The starting design was a nanobody directed at RsfS, the bacterial ribosomal silencing factor. All structures and binding effects described here were predicted by computer, and none is an experimental finding.

Target sequence: MNNLDIAKAIGKAAQDKKASRLVIQDLRNRSDICDYQVVCSASSDRQTQAICSSIEEYLKKNLQVRPIAIEGKQTGHWILIDYGSVIVHVFLEEIRDYYALEDLWSDADLVHLED

Starting nanobody: QVQLVESGGGLVQAGGSLRLSCAVSGRLFIFLIVGWFRQAPGKEREFVAGINMRLDDTYVADSAKGRFTISRDNAKNSVYLQMDSLKPEDTALYYCAAQSPTPLPISPRPEDYAYWGQGTQVTVSS

Computed backbone of the complex, before any changes:
């Protein structure tokens, strides 16, 4: 299973729960943290939590992949899901705008989901 | 997971200086808020200073303002507490702690920190 396939599966699972502004950044050769970063957002903490659960369940069931760690799920304001070479951020909209994580690598190529 | 290891504590005369170090394990340190707390015998843990690793914000408790400075070195995955003009009342066990990804501001509450080091003793003699 390559890391691009994992990132795309995360993106699709997030879209199933209507995540907004989904972005997948290709960070290979730009960061030591991960190969891909997935950033998305929602309007409520219940929706961010639902997105996180959708991602976990989809990857477990269909790819037999589990996260190394999940941080922030209890509050739902900023959920970080660590899949090793793929890092996922699920934000409340206003928290995302304040942190602007994708701006750390604003020159990164974007991965497009097919729709 | 995040692990934190403090170092740099010791015995120092009043008016002296120490620099505490916190080594933060894990490649995701840039997403953390790291704080220093202290606990004197018979007292509750007290917030000293904190730093947001992404935004480079800092917050220093009133008891430490002007005397203590928090900083970071991302190349070494480390956070530092520079303590100057030390007083006997600064004697305590100093803990480094990490807050999960959370909205700002940096929290002074120990219950908001998920990961804790074992502590390093600072003793200030008169």
């Amino acid at each position: 299973m390559n890391n691009l396939d994992i990132a795309k599966a995360i993106g699709k699972a997030a879209q199933d729960k209507k995540a907004s502004r989904l972005v997948i950044q290709d960070l290979r050769n730009r960061s030591d943290i991960c190969d891909y970063q997935v950033v998305c957002s929602a309007s409520s903490d219940r929706q961010t939590q639902a997105i996180c659960s959708s991602i976990e369940e989809y990857l477990k069931k269909n790819l037999q992949v589990r996260p190394i760690a999940i941080e922030g799920k209890q509050t739902g304001h900023w959920i970080l899901i660590d899949y090793g070479s793929v890092i996922v951020h699920v934000f409340l909209e206003e928290i995302r705008d304040y942190y602007a994580l994708e701006d750390l690598w604003s020159d990164a190529d974007l991965v497009h989901l097919e729709d | 997971q995040v692990q934190l290891v403090e170092s740099g504590g010791g015995l120092v005369q009043a008016g002296g200086s120490l620099r505490l170090s916190c080594a933060v394990s894990g490649r995701l340190f840039i997403f953390l808020i790291v704080g220093w707390f202290r606990q004197a015998p018979g007292k509750e843990r007290e917030f000293v200073a904190g730093i947001n690793m992404r935004l480079d914000d800092t917050y220093v408790a009133d008891s430490a303002k002007g005397r203590f400075t928090i900083s970071r070195d991302n190349a070494k995955n480390s956070v530092y507490l520079q303590m100057d003009s030390l007083k006997p009342e600064d004697t305590a066990l100093y803990y480094c702690a990490a807050q999960s990804p959370t909205p700002l501001p940096i929290s002074p509450r120990p219950e908001d920190y998920a990961y804790w080091g074992q502590g390093t003793q600072v003793t200030v003699s008169s």

With each chain numbered sequentially rather than by an antibody scheme, the interface looked like this. In CDR1, R27 formed a salt bridge with target D82, L28 lay against D82, and F31 sat among target W78, L80, H89 and L101. In CDR2, N52, R54 and L55 gathered around target Y99. In CDR3, P101 and Y115 met target E71, while P103 rested on target H77 and I95. Each round edited the incumbent, the leading design at that point, and was compared with it.

Round 1 changed L to K at position 28 and P to W at position 101, and the variant was predicted to bind far worse. L28 had rested on target D82, and P101 on target E71 and L80. The variant could not be placed reliably, so whether the new charge or the bulky ring was responsible stayed unclear.

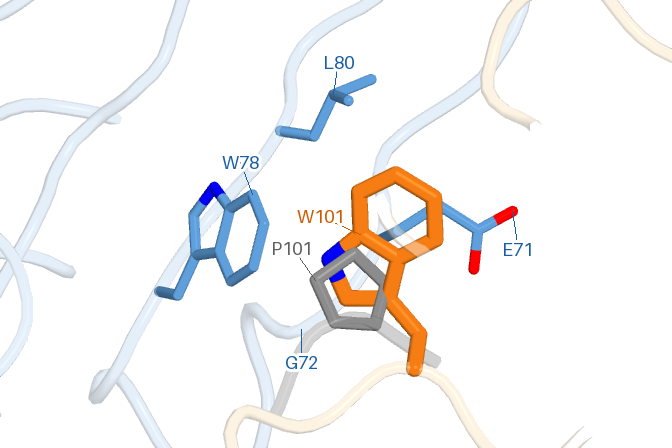
P to W at position 101 beside target E71, W78 and L80, with the old side chain gray, the new one orange and target residues blue. Here and below, any dashes link polar atoms that lie close in one sampled model; a bond that most other predictions lack is treated as absent in the text.

In round 2, R to S at position 27 came with P to T at position 101. Predicted binding was far worse, and the binding mode uncertain. Besides pairing with target D82, R27 had hydrogen-bonded to the backbone of target I33 and G84, a span that short, neutral serine probably could not cover.

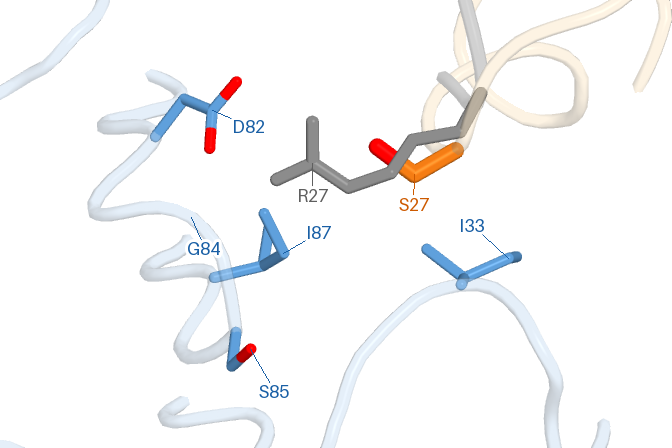
R to S at position 27, with target I33, D82 and G84.

Round 3 combined R to Y at position 27, F to L at position 31 and Y to N at position 115, and was predicted to bind far worse. The edits removed the charge facing target D82, the ring by target W78 and the tyrosine bonded to target E71. No dependable complex emerged to separate their effects.

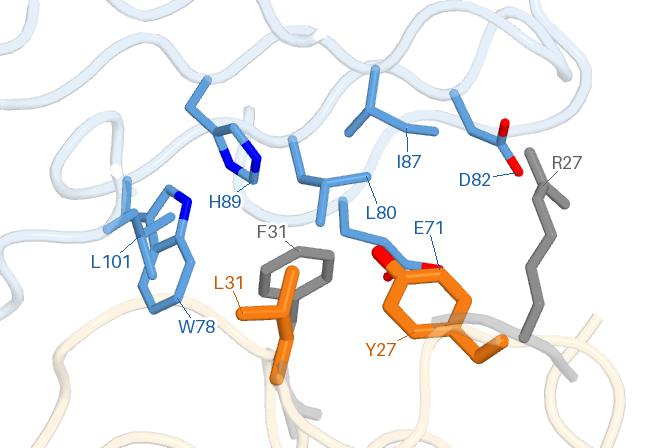
R to Y at position 27 and F to L at position 31, laid onto the earlier pose near target W78, L80 and D82.

F to M at position 31, R to L at position 54 and Y to K at position 115 made up round 4. This variant was also predicted to bind far worse, with no trustworthy placement. R54 had hydrogen-bonded to the backbone of target Y99 and A100, which a leucine side chain cannot do, and flexible methionine may have been a poor substitute for the flat F31 ring.

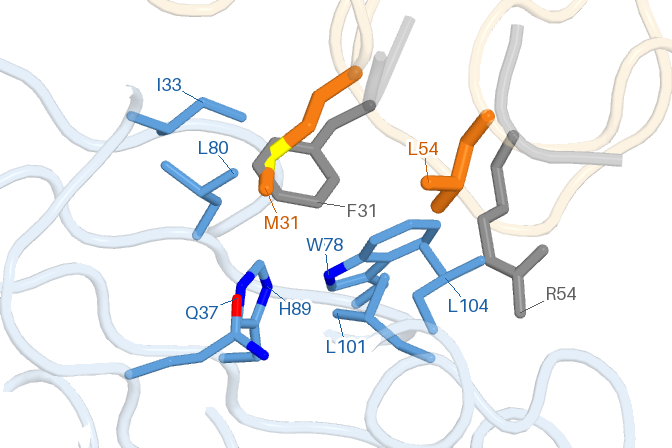
R to L at position 54 and F to M at position 31, with target W78, L80, L101 and L104.

Round 5 tried R to L at position 27, F to H at position 31 and R to L at position 54. The prediction was far worse binding and an unsettled orientation. Both arginines lost their polar ends, and a more polar ring replaced F31 beside target L80 and L101. Any of these could have contributed.

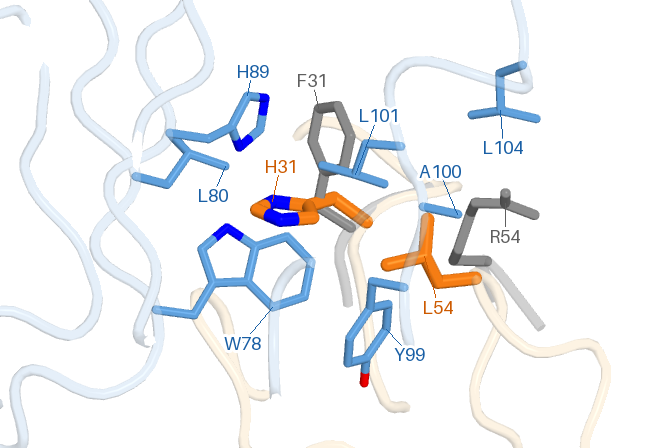
R to L at position 54 and F to H at position 31, laid onto the earlier pose near target W78, Y99 and L101.

With R to H at position 27 and N to I at position 52, round 6 was predicted to bind about as well as the incumbent, which stayed. H27 hydrogen-bonded to target D82 but gave up I33 and G84. I52 still leaned on target Y99, without the hydrogen bond of N52. Keeping a polar link to D82 may have been enough here.

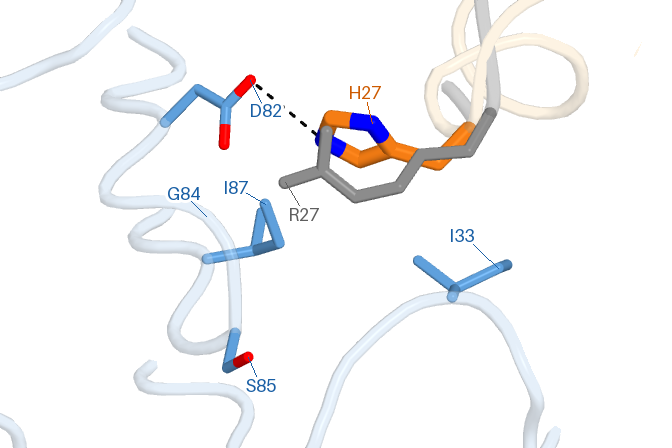
R to H at position 27, with target I33, D82 and G84.

Round 7 introduced R to T at position 54 and D to T at position 57. The variant was predicted to bind better and became the incumbent. T54 kept contact with target Y99 but lost the backbone hydrogen bonds and the reach to target L101 and L104. D57 had grazed target Y98, whereas T57 made no lasting contact. These losses did not explain the gain, and neither edit could be credited alone.

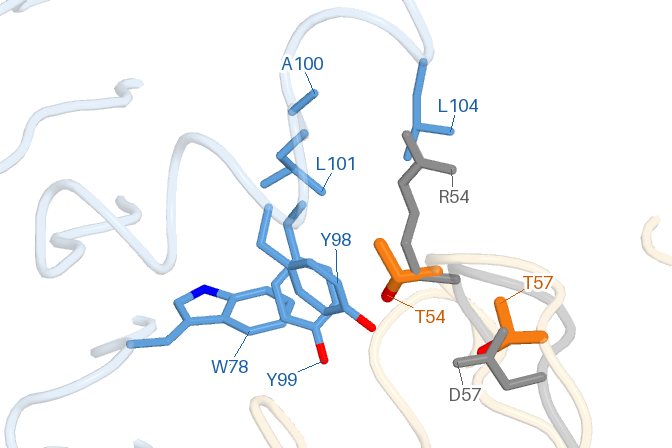
R to T at position 54 and D to T at position 57, with target Y98, Y99, L101 and L104.

Round 8 paired L to R at position 28 with S to T at position 100, and predicted binding was worse. R28 left target D82 and I87 for a salt bridge with target E71. T100 also pressed against E71, which serine had only brushed, and binder P101 regained target L80. The new contacts may not have repaid the loss of leucine's nonpolar fit.

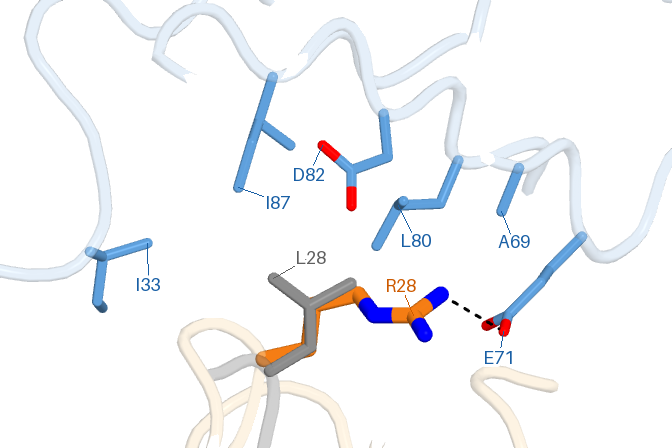
L to R at position 28, with target E71, D82 and I87.

In round 9, the edits were R to E at position 27, L to E at position 28 and P to G at position 101. The design was predicted to bind far worse and could not be docked convincingly. Glutamates where the binder had faced target D82 would plausibly be repelled, and glycine may have loosened CDR3 beside target E71.

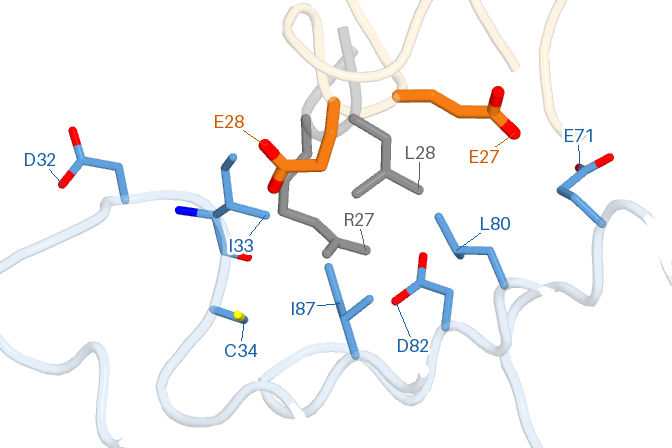
R to E at position 27 and L to E at position 28, laid onto the earlier pose near target E71, D82 and I87.

F to M at position 31 and L to Q at position 55 followed in round 10, giving far worse predicted binding and no reliable arrangement. F31 had filled the patch around target W78 and L80, while L55 had lain against target Y98 and Y99. Losing a ring at one site and adding polarity at the other may have weakened both hydrophobic footholds.

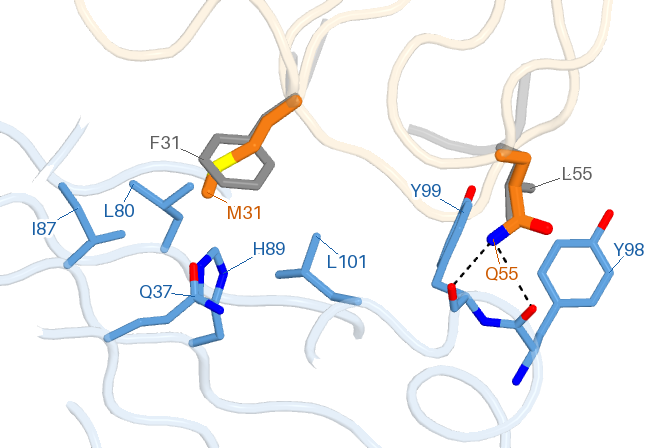
F to M at position 31 and L to Q at position 55, with target L80, H89, Y98 and Y99.

Round 11 changed I to L at position 30 and S to H at position 100. Predicted to bind better, it took over as the incumbent. L30 kept target I33 and also reached target W105, and H100 settled against target E71, although binder R27 no longer lay against I33. Leucine branches farther from the backbone than isoleucine, which may have suited this nonpolar corner, but either edit could have supplied the gain.

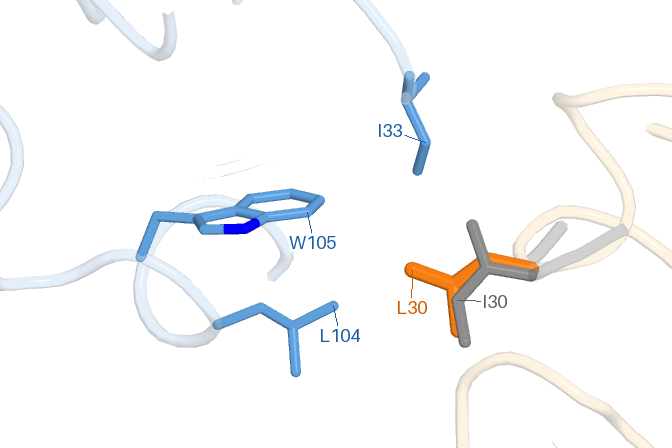
I to L at position 30, with target I33, L104 and W105.

For round 12, F to S at position 29 accompanied T to R at position 54, and the pair was predicted to bind worse. Position 29 held no persistent contact before or after. R54 recovered its backbone hydrogen bonds to target Y99 and A100 and its reach to target L101 and L104, so the contacts did not account for the decline.

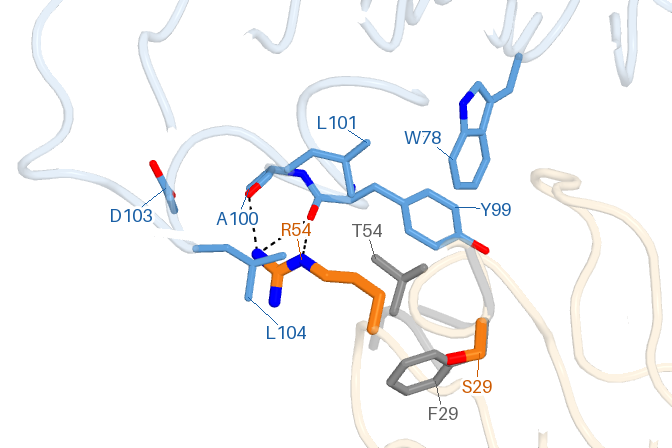
T to R at position 54 and F to S at position 29, with target Y99, A100, L101 and L104.

Round 13 made N to G at position 52 and T to N at position 54. Binding was predicted to be far worse. G52 lost the hydrogen bond to target Y99, and N54 shifted from Y99 to target L101 and L104. Since round 6 had tolerated losing that bond, the likelier problem was that both positions let go of Y99 together, or that glycine made the loop too flexible.

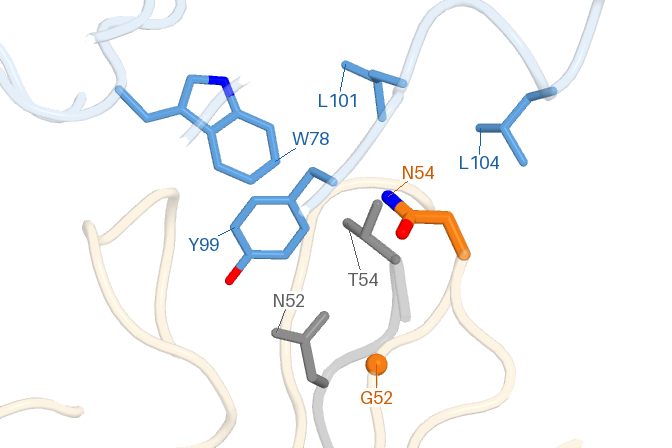
T to N at position 54 and N to G at position 52, with target Y99, L101 and L104.

T to R at position 54 and P to S at position 103, in round 14, left predicted binding essentially unchanged, and the incumbent remained. R54 again bonded to the backbone of target Y99 and A100, while S103 skimmed target H77 as proline had. The richer contacts of arginine brought no evident advantage.

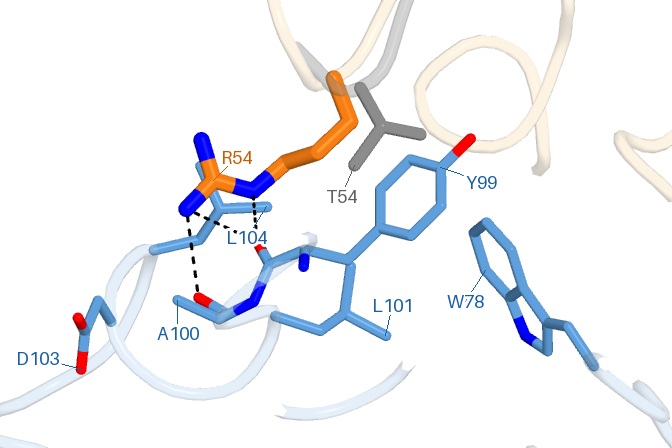
T to R at position 54, with target Y99, A100, L101 and L104.

Round 15 tested P to K at position 101 and Y to R at position 115. The variant was predicted to bind about the same and was not kept. K101 stayed on target E71 and W78 and traded L80 for G72. R115 lost the tyrosine's hydrogen bond to E71, and binder H100 also drew away from it. A positive charge near that glutamate may have offset the losses.

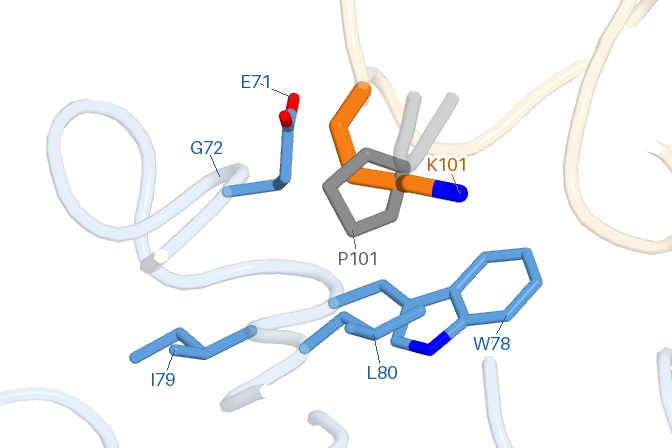
P to K at position 101, with target E71, G72, W78 and L80.

In round 16, R to H at position 27 and F to Y at position 31 were predicted to make binding worse. H27 replaced the salt bridge to target D82 with a hydrogen bond and left G84. Y31 gained target I87 and a hydrogen bond to target Q37 but lost W78, while binder L28 came away from D82 and I87. H27 had been tolerated in round 6, which cast suspicion on the added hydroxyl, though the backgrounds differed.

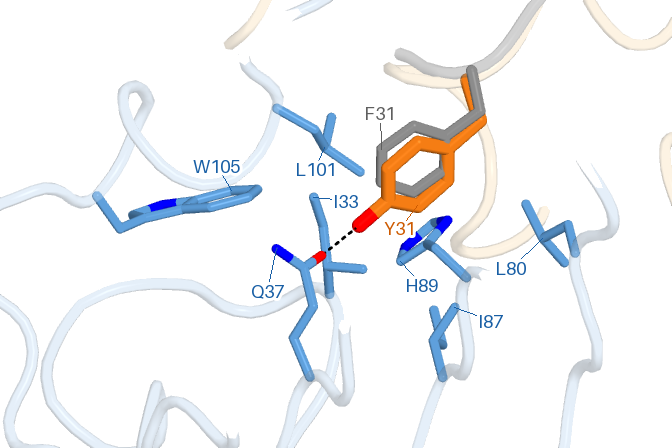
F to Y at position 31, with target Q37, L80, I87 and H89.

Round 17 brought together F to S at position 29, T to R at position 54 and P to S at position 103. This combination was predicted to bind better and became the incumbent. Neither serine held on to the target, while R54 lay against target Y99 and L104 and bonded to the A100 backbone. Binder T102 newly contacted target W78 and L80 and hydrogen-bonded to the W78 backbone, as binder L28 left D82 and I87 and binder N52 lost its bond to Y99. Alongside R54, neither serine alone had helped in rounds 12 and 14, so together they may have let the loops resettle.

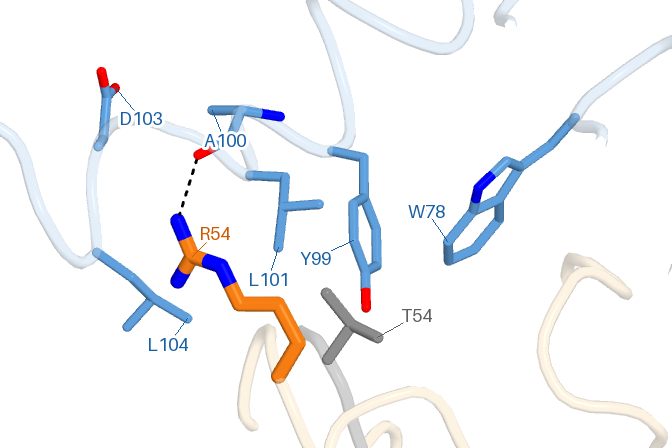
T to R at position 54, with target Y99, A100 and L104.

Round 18 applied L to R at position 28, R to K at position 54 and T to D at position 102. Far worse binding was predicted, with no credible placement. L28 had been touching target L80, and T102 had nestled against target E71, W78 and L80. Charges on this largely nonpolar surface, particularly an aspartate beside E71, were plausibly costly, and lysine may not have reproduced the fit of R54.

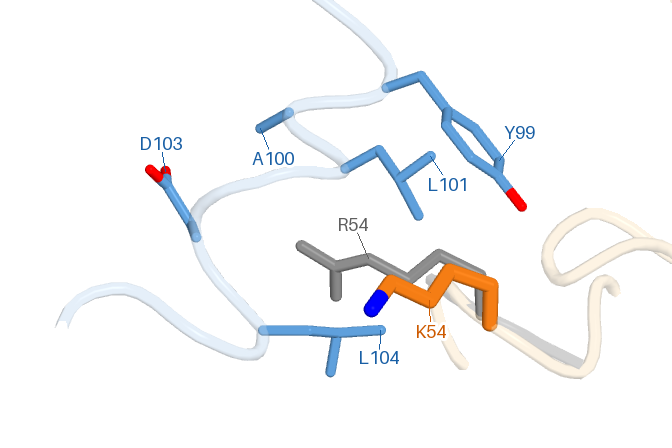
R to K at position 54, laid onto the earlier pose near target Y99, A100 and L104.

The round 17 design was the best overall, predicted to bind far better than the start, with moderate confidence in its interface. It carried S29, L30, T57, H100 and S103, and position 54 had returned to arginine.

Final nanobody: QVQLVESGGGLVQAGGSLRLSCAVSGRLSLFLIVGWFRQAPGKEREFVAGINMRLDTTYVADSAKGRFTISRDNAKNSVYLQMDSLKPEDTALYYCAAQHPTSLPISPRPEDYAYWGQGTQVTVSS

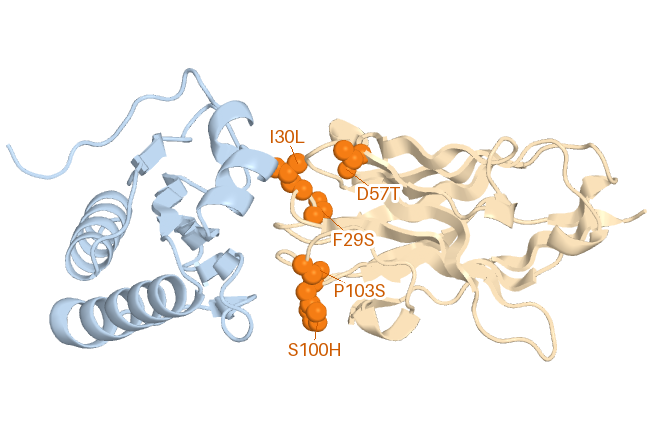
The final complex, with the target pale blue, the binder pale orange and side chains that differ from the start as orange spheres.

Taken together, the predictions favored a binder that covered the target's nonpolar patches and placed polar groups at their edges. Phenylalanine at position 31 suited target W78, L80, H89 and L101, and every variant replacing it fared worse, though always with other edits. Leucines at positions 28, 30 and 55 suited target L80, the I33 and W105 corner, and the Y98 and Y99 rings, respectively. Position 27 favored a hydrogen-bond donor for target D82, with arginine retained and histidine tolerated once. Position 54 accepted arginine or threonine against target Y99, depending on the other edits. In CDR3, proline or lysine at position 101 met target E71, and threonine at position 102 bonded to the W78 backbone, with binder L104 also resting on W78.

The predictions argued against charge at position 28, acidic side chains facing target D82 or E71, and withdrawing CDR2 from target Y99. They also favored judging edits in combination, since an added salt bridge or hydrogen bond did not reliably improve predicted binding, while residues away from the target sometimes did.